# Varying a nanobody against a ciliate sterol carrier protein

The surface this nanobody covers combines helical stretches, a short piece of strand and neighbouring loops, with hydrophobic side chains lying among polar ones and lysines. It belongs to a putative sterol carrier protein 2 from Ciliophora.

Target sequence: MALKSEKLFEQMTPFLAEKGKDLVTKIKAVYHFQVMKTKGGEVTTWTIDLKNGNGKVVKGAEGTPDCTFILLDDDVIALANRTLNPQQAFMNGKMKIKGNMSAATKFTPDLLPIMPKL

Starting nanobody: EVQLVESGGGLVQPGGSLTLSCAASGSGFSILAMAWYRQAPGKKRELVAGIYIDGYPFYMDSVKGRFTISRDNAKNSVYLQMNSLRAEDTAVYYCTALVKDLETDEELHYWGQGTLVTVSS

Predicted structure:
């Protein structure tokens, strides 16, 4: 039912409370993540705003993104726990990038909270 | 359609250097990234290095510090400078391009024919 990545995106809020102002200064971009459980399935969108204020993460499509990442839920988790290399994901089509490529390269997996490996 | 032509493979001694080239030709596409993969006998094809359209390079850990990728946008070409070559670098090296079709907005992958690099005494 719920996507595995939901907890990861929700945990970005306290991360941004500490680091958000610095990230906004460095990145100055709005991102969308379009996440689905299966290819062609229902899309859940998250907005990561690193352009305004101290940064925020919200469920839903808010604003106009500079860059949109499109990928499966399992691949979001794999990127966050570093079992999937982001360049490999991009080159083999597991992650599609729409919009500003310069903005895309500024968003590294290090910005995603590290999830415990089990 | 995009065509990719690799060159520069050959036989080299351990510790030696080679430069691989890949020229992309075709129209109706924008190149998002170009990369090199390699496949050694009996092994899976693996990503080696690549470069985004904005010129930002990336490397897999096995080649970081030894290989350098660069591109010439005017010629739609990428170059892989391979230094400090080891026997385990022996493989067929494939150039690939991830492109966007300008009419359909579809992302497409294209592959070259491959060029053999042999590192042996």
């Amino acid at each position: 039912m719920a996507l595995k990545s939901e907890k990861l995106f929700e945990q970005m809020t306290p991360f941004l409370a500490e680091k958000g102002k610095d990230l906004v200064t460095k990145i100055k971009a709005v991102y969308h993540f379009q996440v689905m459980k299966t290819k062609g399935g229902e899309v859940t969108t998250w907005t990561i705003d690193l352009k305004n204020g101290n940064g925020k993460v919200v469920k839903g499509a808010e604003g106009t993104p500079d860059c949109t990442f499109i990928l499966l839920d399992d691949d979001v988790i794999a990127l966050a726990n570093r079992t999937l290399n982001p360049q490999q994901a991009f080159m083999n089509g597991k992650m599609k990038i729409k919009g500003n490529m310069s903005a895309a390269t500024k968003f590294t997996p290090d910005l995603l909270p590290i999830m415990p490996k089990l | 359609e995009v065509q990719l032509v690799e060159s520069g493979g050959g036989l080299v001694q351990p510790g030696g250097s080679l430069t691989l080239s890949c020229a992309a030709s075709g129209s109706g596409f924008s190149i998002l990234a170009m990369a090199w993969y390699r496949q050694a006998p009996g092994k899976k094809r693996e990503l080696v290095a690549g470069i985004y359209i904005d010129g930002y390079p990336f490397y897999m850990d096995s080649v970081k510090g030894r290989f350098t990728i660069s591109r010439d946008n005017a010629k739609n070409s990428v170059y892989l400078q391979m230094n400090s070559l080891r026997a385990e670098d022996t493989a067929v090296y494939y150039c690939t391009a991830l492109v966007k079709d300008l009419e359909t907005d579809e992302e497409l992958h294209y592959w070259g024919q491959g060029t053999l690099v042999t590192v042996s005494s």

Numbering is sequential along each chain, with no antibody scheme. All structures and outcomes here are computed, and none has been checked by experiment. Each step mutates the working design, meaning the best variant so far, and is compared with it.

## Step 1: L98→V

Would leaving L98→V off the panel mean missing a better predicted binder?

Result: Yes, predicted binding is far better, and V98 joins the working design. In CDR3, leucine touches only target F90, whereas valine reaches M91 too. Binder L32 also gains target F90, and binder Y37 gains target M91, suggesting that the shorter side chain lets its neighbours settle closer.

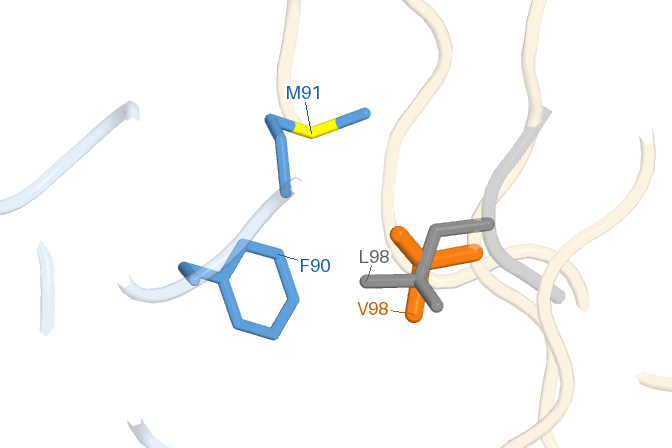
L98→V with target F90 and M91, showing the old side chain in gray, the new in orange and target residues in blue. In every panel, a dashed line is a polar contact in that particular model; the text goes by what most predictions agree on, which may be fewer bonds.

## Step 2: E107→Y

Would swapping the working design for the E107→Y variant improve our hit?

Result: No, it is a predicted setback, so E107 stays. This CDR3 tyrosine keeps glutamate's contact with target K96 and adds a hydrogen bond to the target's I97 backbone. However, binder Y37 loses its hydrogen bond to target N92, and binder D105 its salt bridge to target K98. Losses elsewhere may outweigh the local gain.

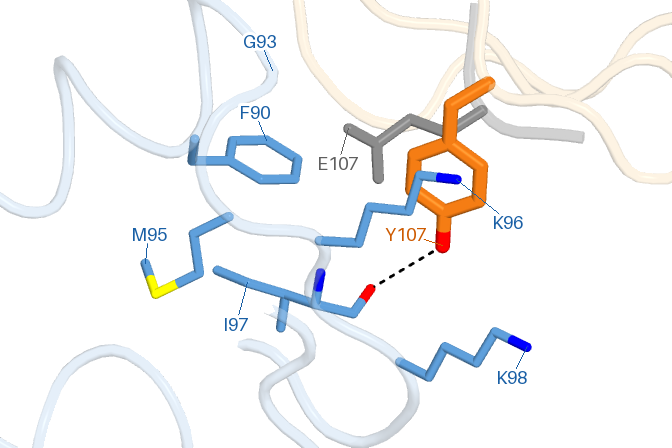
E107→Y with target K96, I97, K98 and nearby residues.

## Step 3: Y52→F/Y56→V

Imagine the working design with Y52→F/Y56→V. How would its predicted affinity compare?

Result: Predicted affinity is higher, and both CDR2 mutations carry forward. F52 keeps tyrosine's contacts with target F90, M101 and T105 and adds Q87, while V56 still rests against target T105. Binder D54 gains contact with target S102 and a hydrogen bond to T105. Trimming may help the loop fit, but neither mutation can be credited alone.

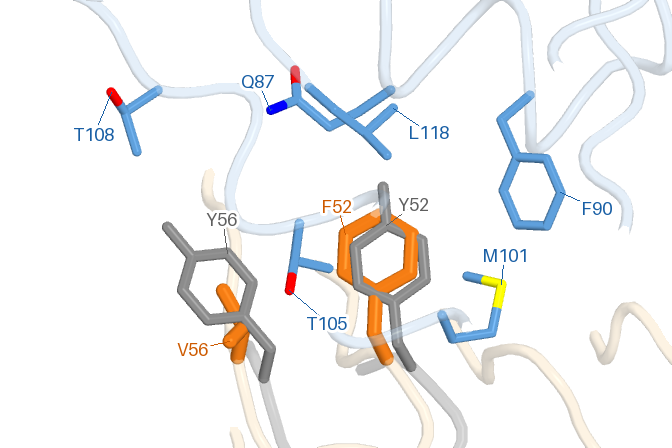
Y52→F/Y56→V with target residues including Q87, F90, M101 and T105.

## Step 4: E107→G

If I drop E107→G, do I miss a better predicted binder?

Result: No, predicted binding falls sharply, so it goes. In the working design, E107 lies against target K96 and hydrogen-bonds to the I97 backbone. Glycine holds no lasting contact, and the links from binder Y37 to target N92 and binder D105 to target K98 disappear. A more flexible CDR3 may sit poorly along the strand.

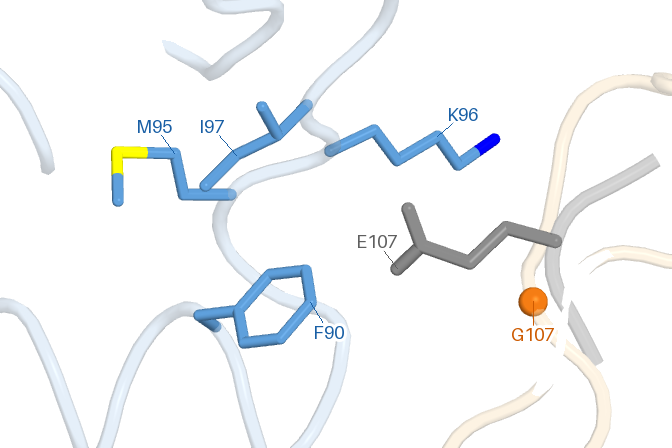
E107→G with target F90, M95, K96 and I97.

## Step 5: L32→W/A35→L

Would switching to L32→W/A35→L improve the working design?

Result: No, the predicted setback is large, and neither is kept. In CDR1, L32 touches target F90 and M101, and A35 touches target M91. The variant cannot be placed reliably on the target, so its contacts are unknown. Crowding is plausible because both side chains grow, but either or both could be responsible.

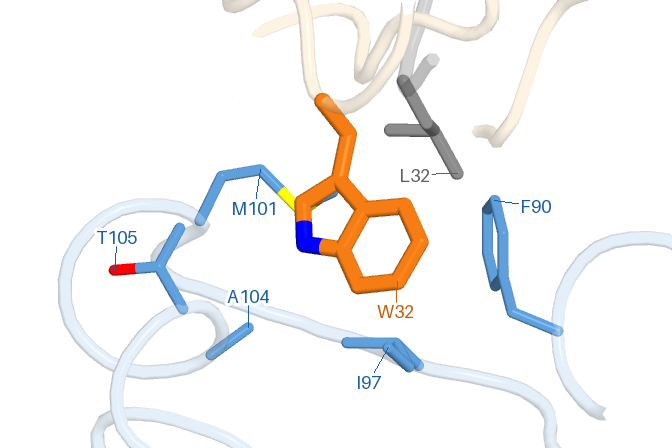
L32→W with target residues including F90, I97 and M101.

## Step 6: D54→Y

Suppose only D54→Y changes. What happens to the expected affinity?

Result: Expected affinity is far lower, and D54 stays. This CDR2 aspartate touches target S102 and hydrogen-bonds to T105. Tyrosine touches target M101 and S102 but gives up that bond. Binder I53 also loses target M101, and binder D105 its salt bridge. The ring probably fits badly where a short polar group meets the threonine.

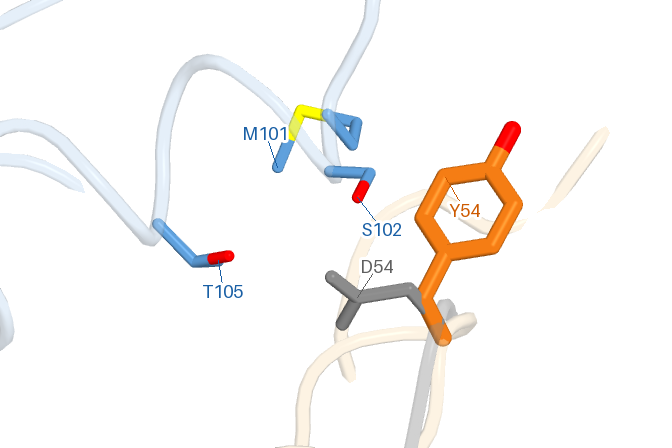
D54→Y with target M101, S102 and T105.

## Step 7: V98→L

Would skipping V98→L cost us a better predicted binder?

Result: No, predicted binding declines steeply, so V98 remains. Restoring leucine keeps target F90 but loses M91. Binder L32 also parts from target F90 and M101, and binder Y37 no longer rests on target M91. This mirrors step 1 and suggests that one extra carbon can disturb the surrounding packing.

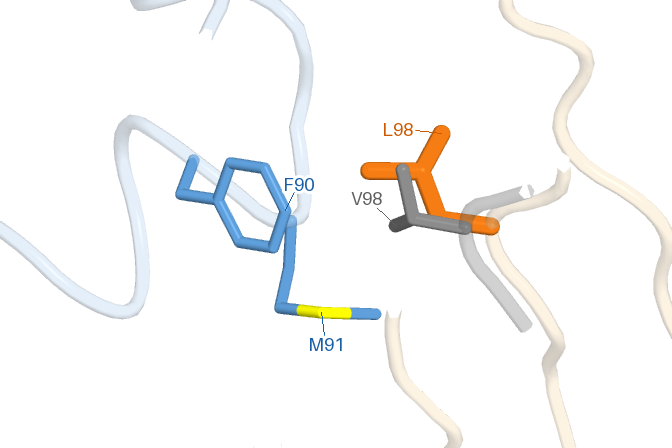
V98→L with target F90 and M91.

## Step 8: D54→N

Would the D54→N variant be an upgrade?

Result: No, it is predicted to be a lateral change, and D54 stays. Asparagine preserves the hydrogen bond to target T105, though not the contact with S102. Taken with the tyrosine result, this suggests that compact size and hydrogen bonding matter more here than negative charge.

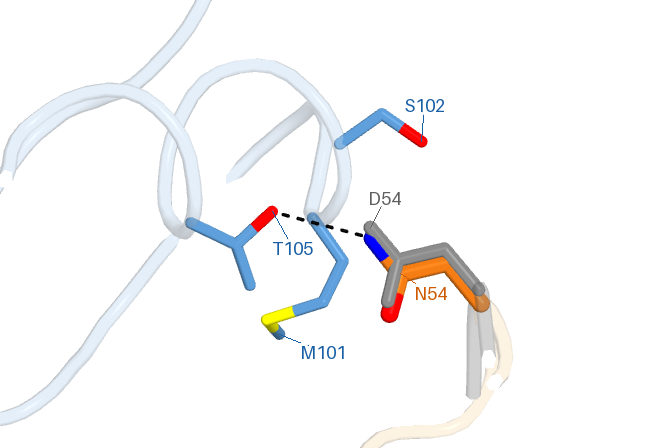
D54→N with target M101, S102 and T105.

## Step 9: E107→W

Picture a version differing only by E107→W. How does its modelled affinity compare?

Result: Modelled affinity is much lower, so glutamate remains. Tryptophan touches target F90, K96 and I97 but lacks glutamate's hydrogen bond to the I97 backbone, and binder L32 loses target F90 and M101. Tyrosine, glycine and tryptophan all cost binder Y37 its bond to target N92, so glutamate may support the wider arrangement.

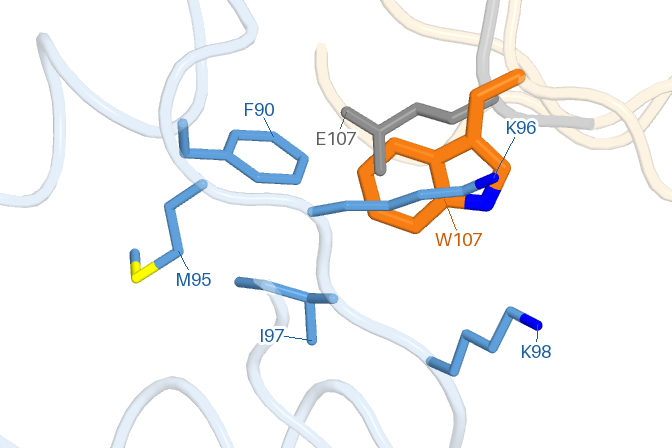
E107→W with target F90, M95, K96, I97 and K98.

## Step 10: V98→Y

If V98→Y comes off the panel, do we lose a better predicted binder?

Result: No, predicted binding is far worse, and valine stays. Tyrosine touches target F90 and M91 just as valine does. Elsewhere, binder M60 gains target N85, while binder E107 stops resting on target K96. These shifts hardly explain so large a drop, although tyrosine and leucine together suggest limited room.

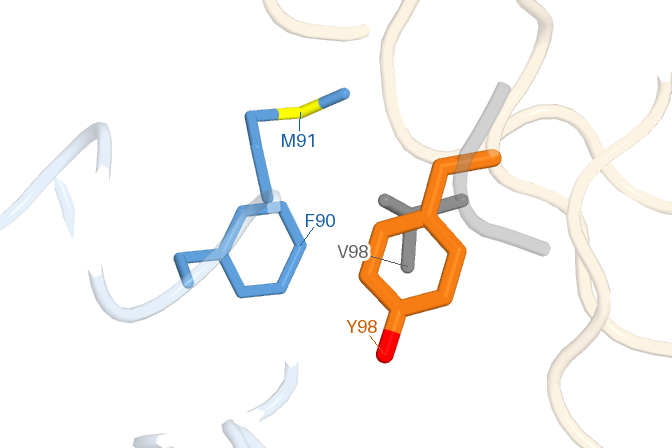
V98→Y with target F90 and M91.

## Step 11: I53→S

Would trading the working design for the I53→S variant improve our hit?

Result: Yes, it is a predicted improvement, and S53 carries forward. In CDR2, isoleucine sits against target M101, which serine only grazes. Meanwhile, binder D54 gains target M101 and binder A33 gains target F90. The benefit may be indirect, with a smaller residue letting others approach.

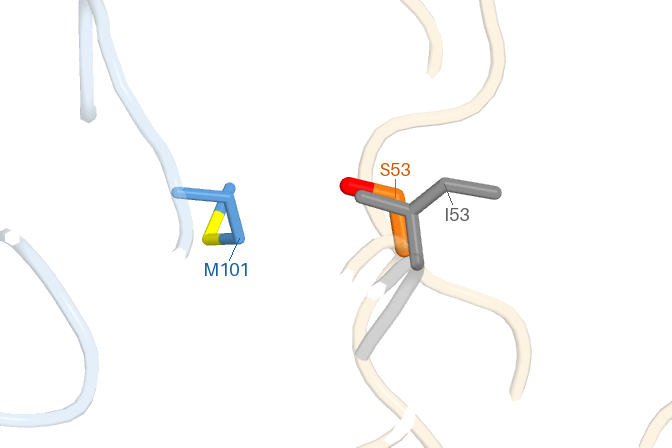
I53→S with target M101.

## Step 12: S53→G

With S53→G as the only difference, where does predicted affinity land?

Result: Predicted affinity is lower, so S53 stays. Serine's faint contact with target M101 disappears. Binder D54 gains a hydrogen bond to target S102 but loses its packing against M101 and T105. Shrinking this position apparently has a limit, perhaps because glycine loosens the loop.

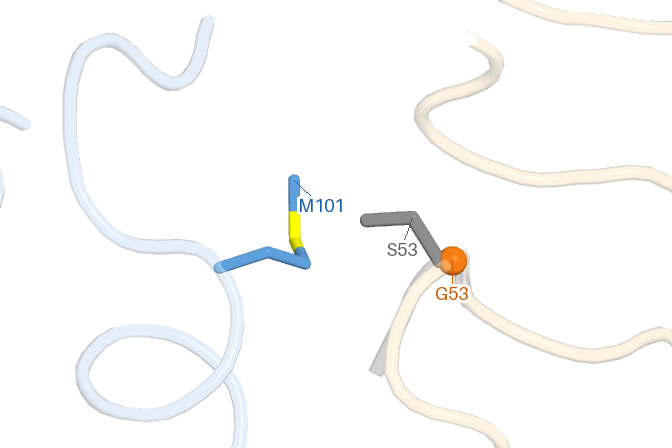
S53→G with target M101.

## Step 13: S53→V/D105→S

Would passing over S53→V/D105→S mean missing a better predicted binder?

Result: No, predicted binding declines, and both are dropped. Valine makes fuller contact with target M101 than serine does, but binder D54 loses target M101 and S102, and binder L47 loses target M91. In CDR3, S105 gives up aspartate's salt bridge to target K98. The pairing leaves each mutation's share uncertain.

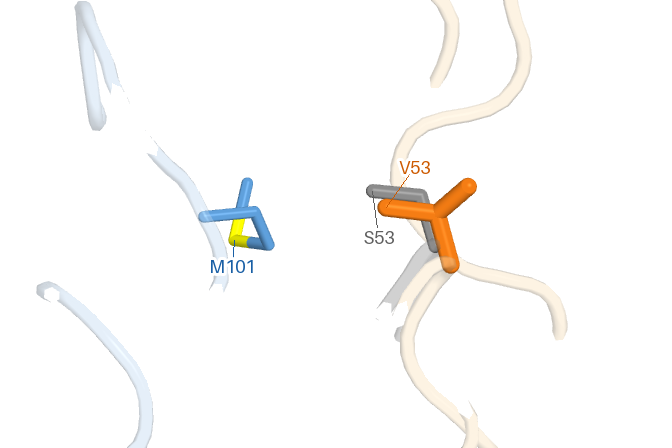
S53→V with target M101.

## Step 14: T96→S

Would adopting T96→S improve the working design?

Result: No, the prediction is a sideways move, and T96 remains. Threonine and serine at this CDR3 position both just brush target M91, so the methyl group probably contributes little. Binder Y37 gains a hydrogen bond to the target's M91 backbone without evident benefit.

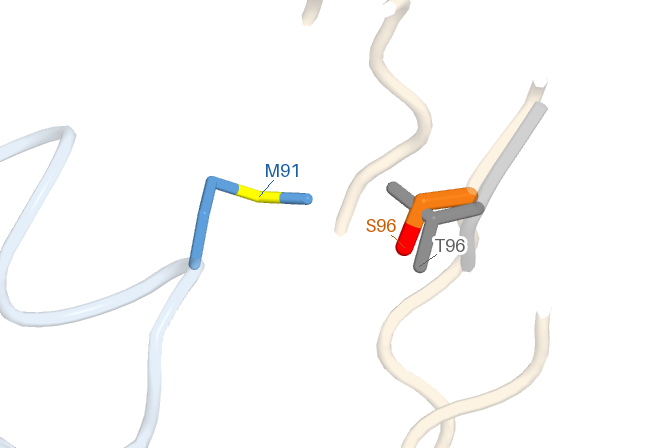
T96→S with target M91.

## Step 15: F52→V

Imagine changing only F52→V. How would computed affinity compare?

Result: Computed affinity is lower, so F52 stays. Phenylalanine spans target Q87, F90, M101 and T105, while valine reaches only M101 and T105. Binder A33, L47 and D54 also lose target F90, M91 and M101, respectively. Valine is hydrophobic too, but seems too short to bridge this surface.

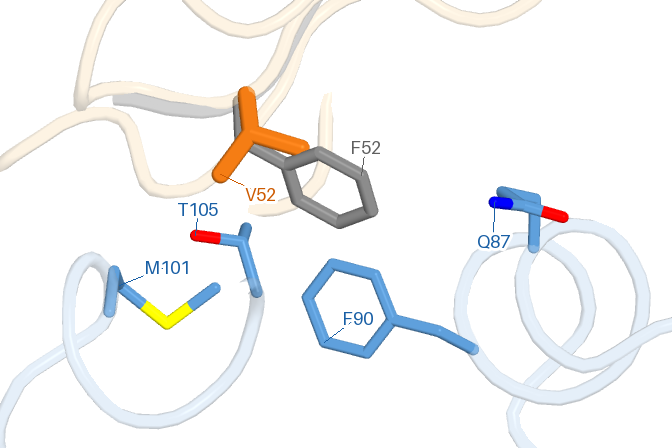
F52→V with target Q87, F90, M101 and T105.

## Step 16: D105→N

Would omitting D105→N mean overlooking a better predicted binder?

Result: No, predicted binding is about the same, and D105 stays. Neutral asparagine loses the salt bridge to target K98 and finds no stable replacement. That charge pair seems to contribute little, as is common when water competes for both partners.

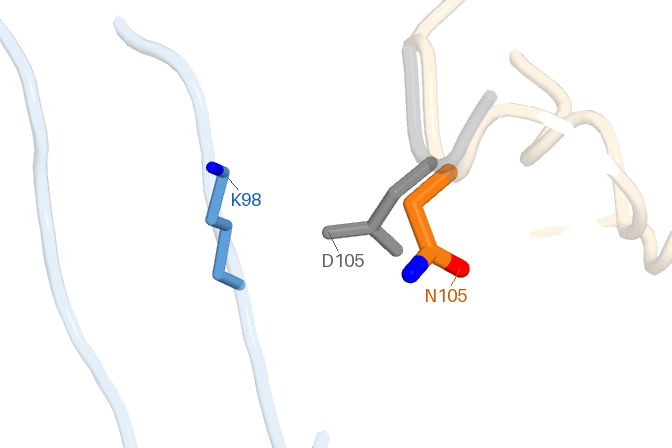
D105→N with target K98.

## The design with Y52→F/I53→S/Y56→V/L98→V

The working design from step 11 is the best of the series. It is predicted to bind far better than the starting nanobody, and its interface is modelled with confidence.

Final sequence: EVQLVESGGGLVQPGGSLTLSCAASGSGFSILAMAWYRQAPGKKRELVAGIFSDGVPFYMDSVKGRFTISRDNAKNSVYLQMNSLRAEDTAVYYCTAVVKDLETDEELHYWGQGTLVTVSS

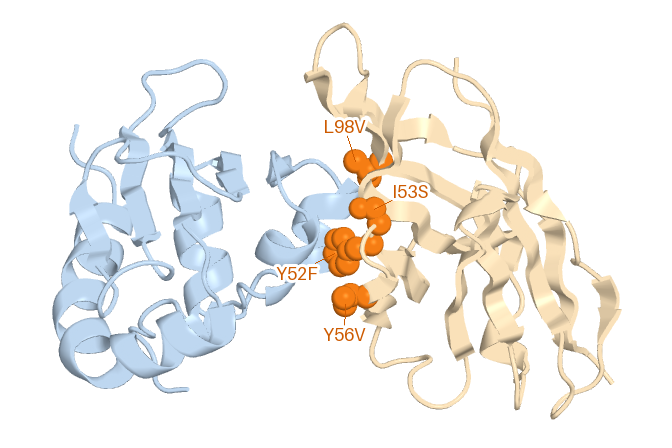
The final complex, with the target in pale blue, the binder in pale orange and side chains that differ from the start as orange spheres.

## What this target wants from a binder

The predictions favor close hydrophobic packing around target F90, M91 and M101. At binder position 98, compact valine does far better than leucine or tyrosine, while position 52 favors the reach of an aromatic ring. Binder L32, A33, A35, Y37, L47 and F58 complete the cover. Binder V56 meets target T105, though it is only tested together with F52.

Around that patch, the predictions favor polar binder residues: serine at 53, a short hydrogen-bonding aspartate or asparagine at 54 facing target T105, and glutamate at 107 beside target K96 and I97. The bond from binder Y37 to target N92 looks worth preserving, whereas the charge at binder 105 and the methyl group at binder 96 appear optional.

In the binder, the predictions argue against large rings at 54, 98 and 107, glycine at 53 or 107, and enlarging 32 and 35 together. They favor side chains that fit their own spot while leaving their neighbours' contacts intact.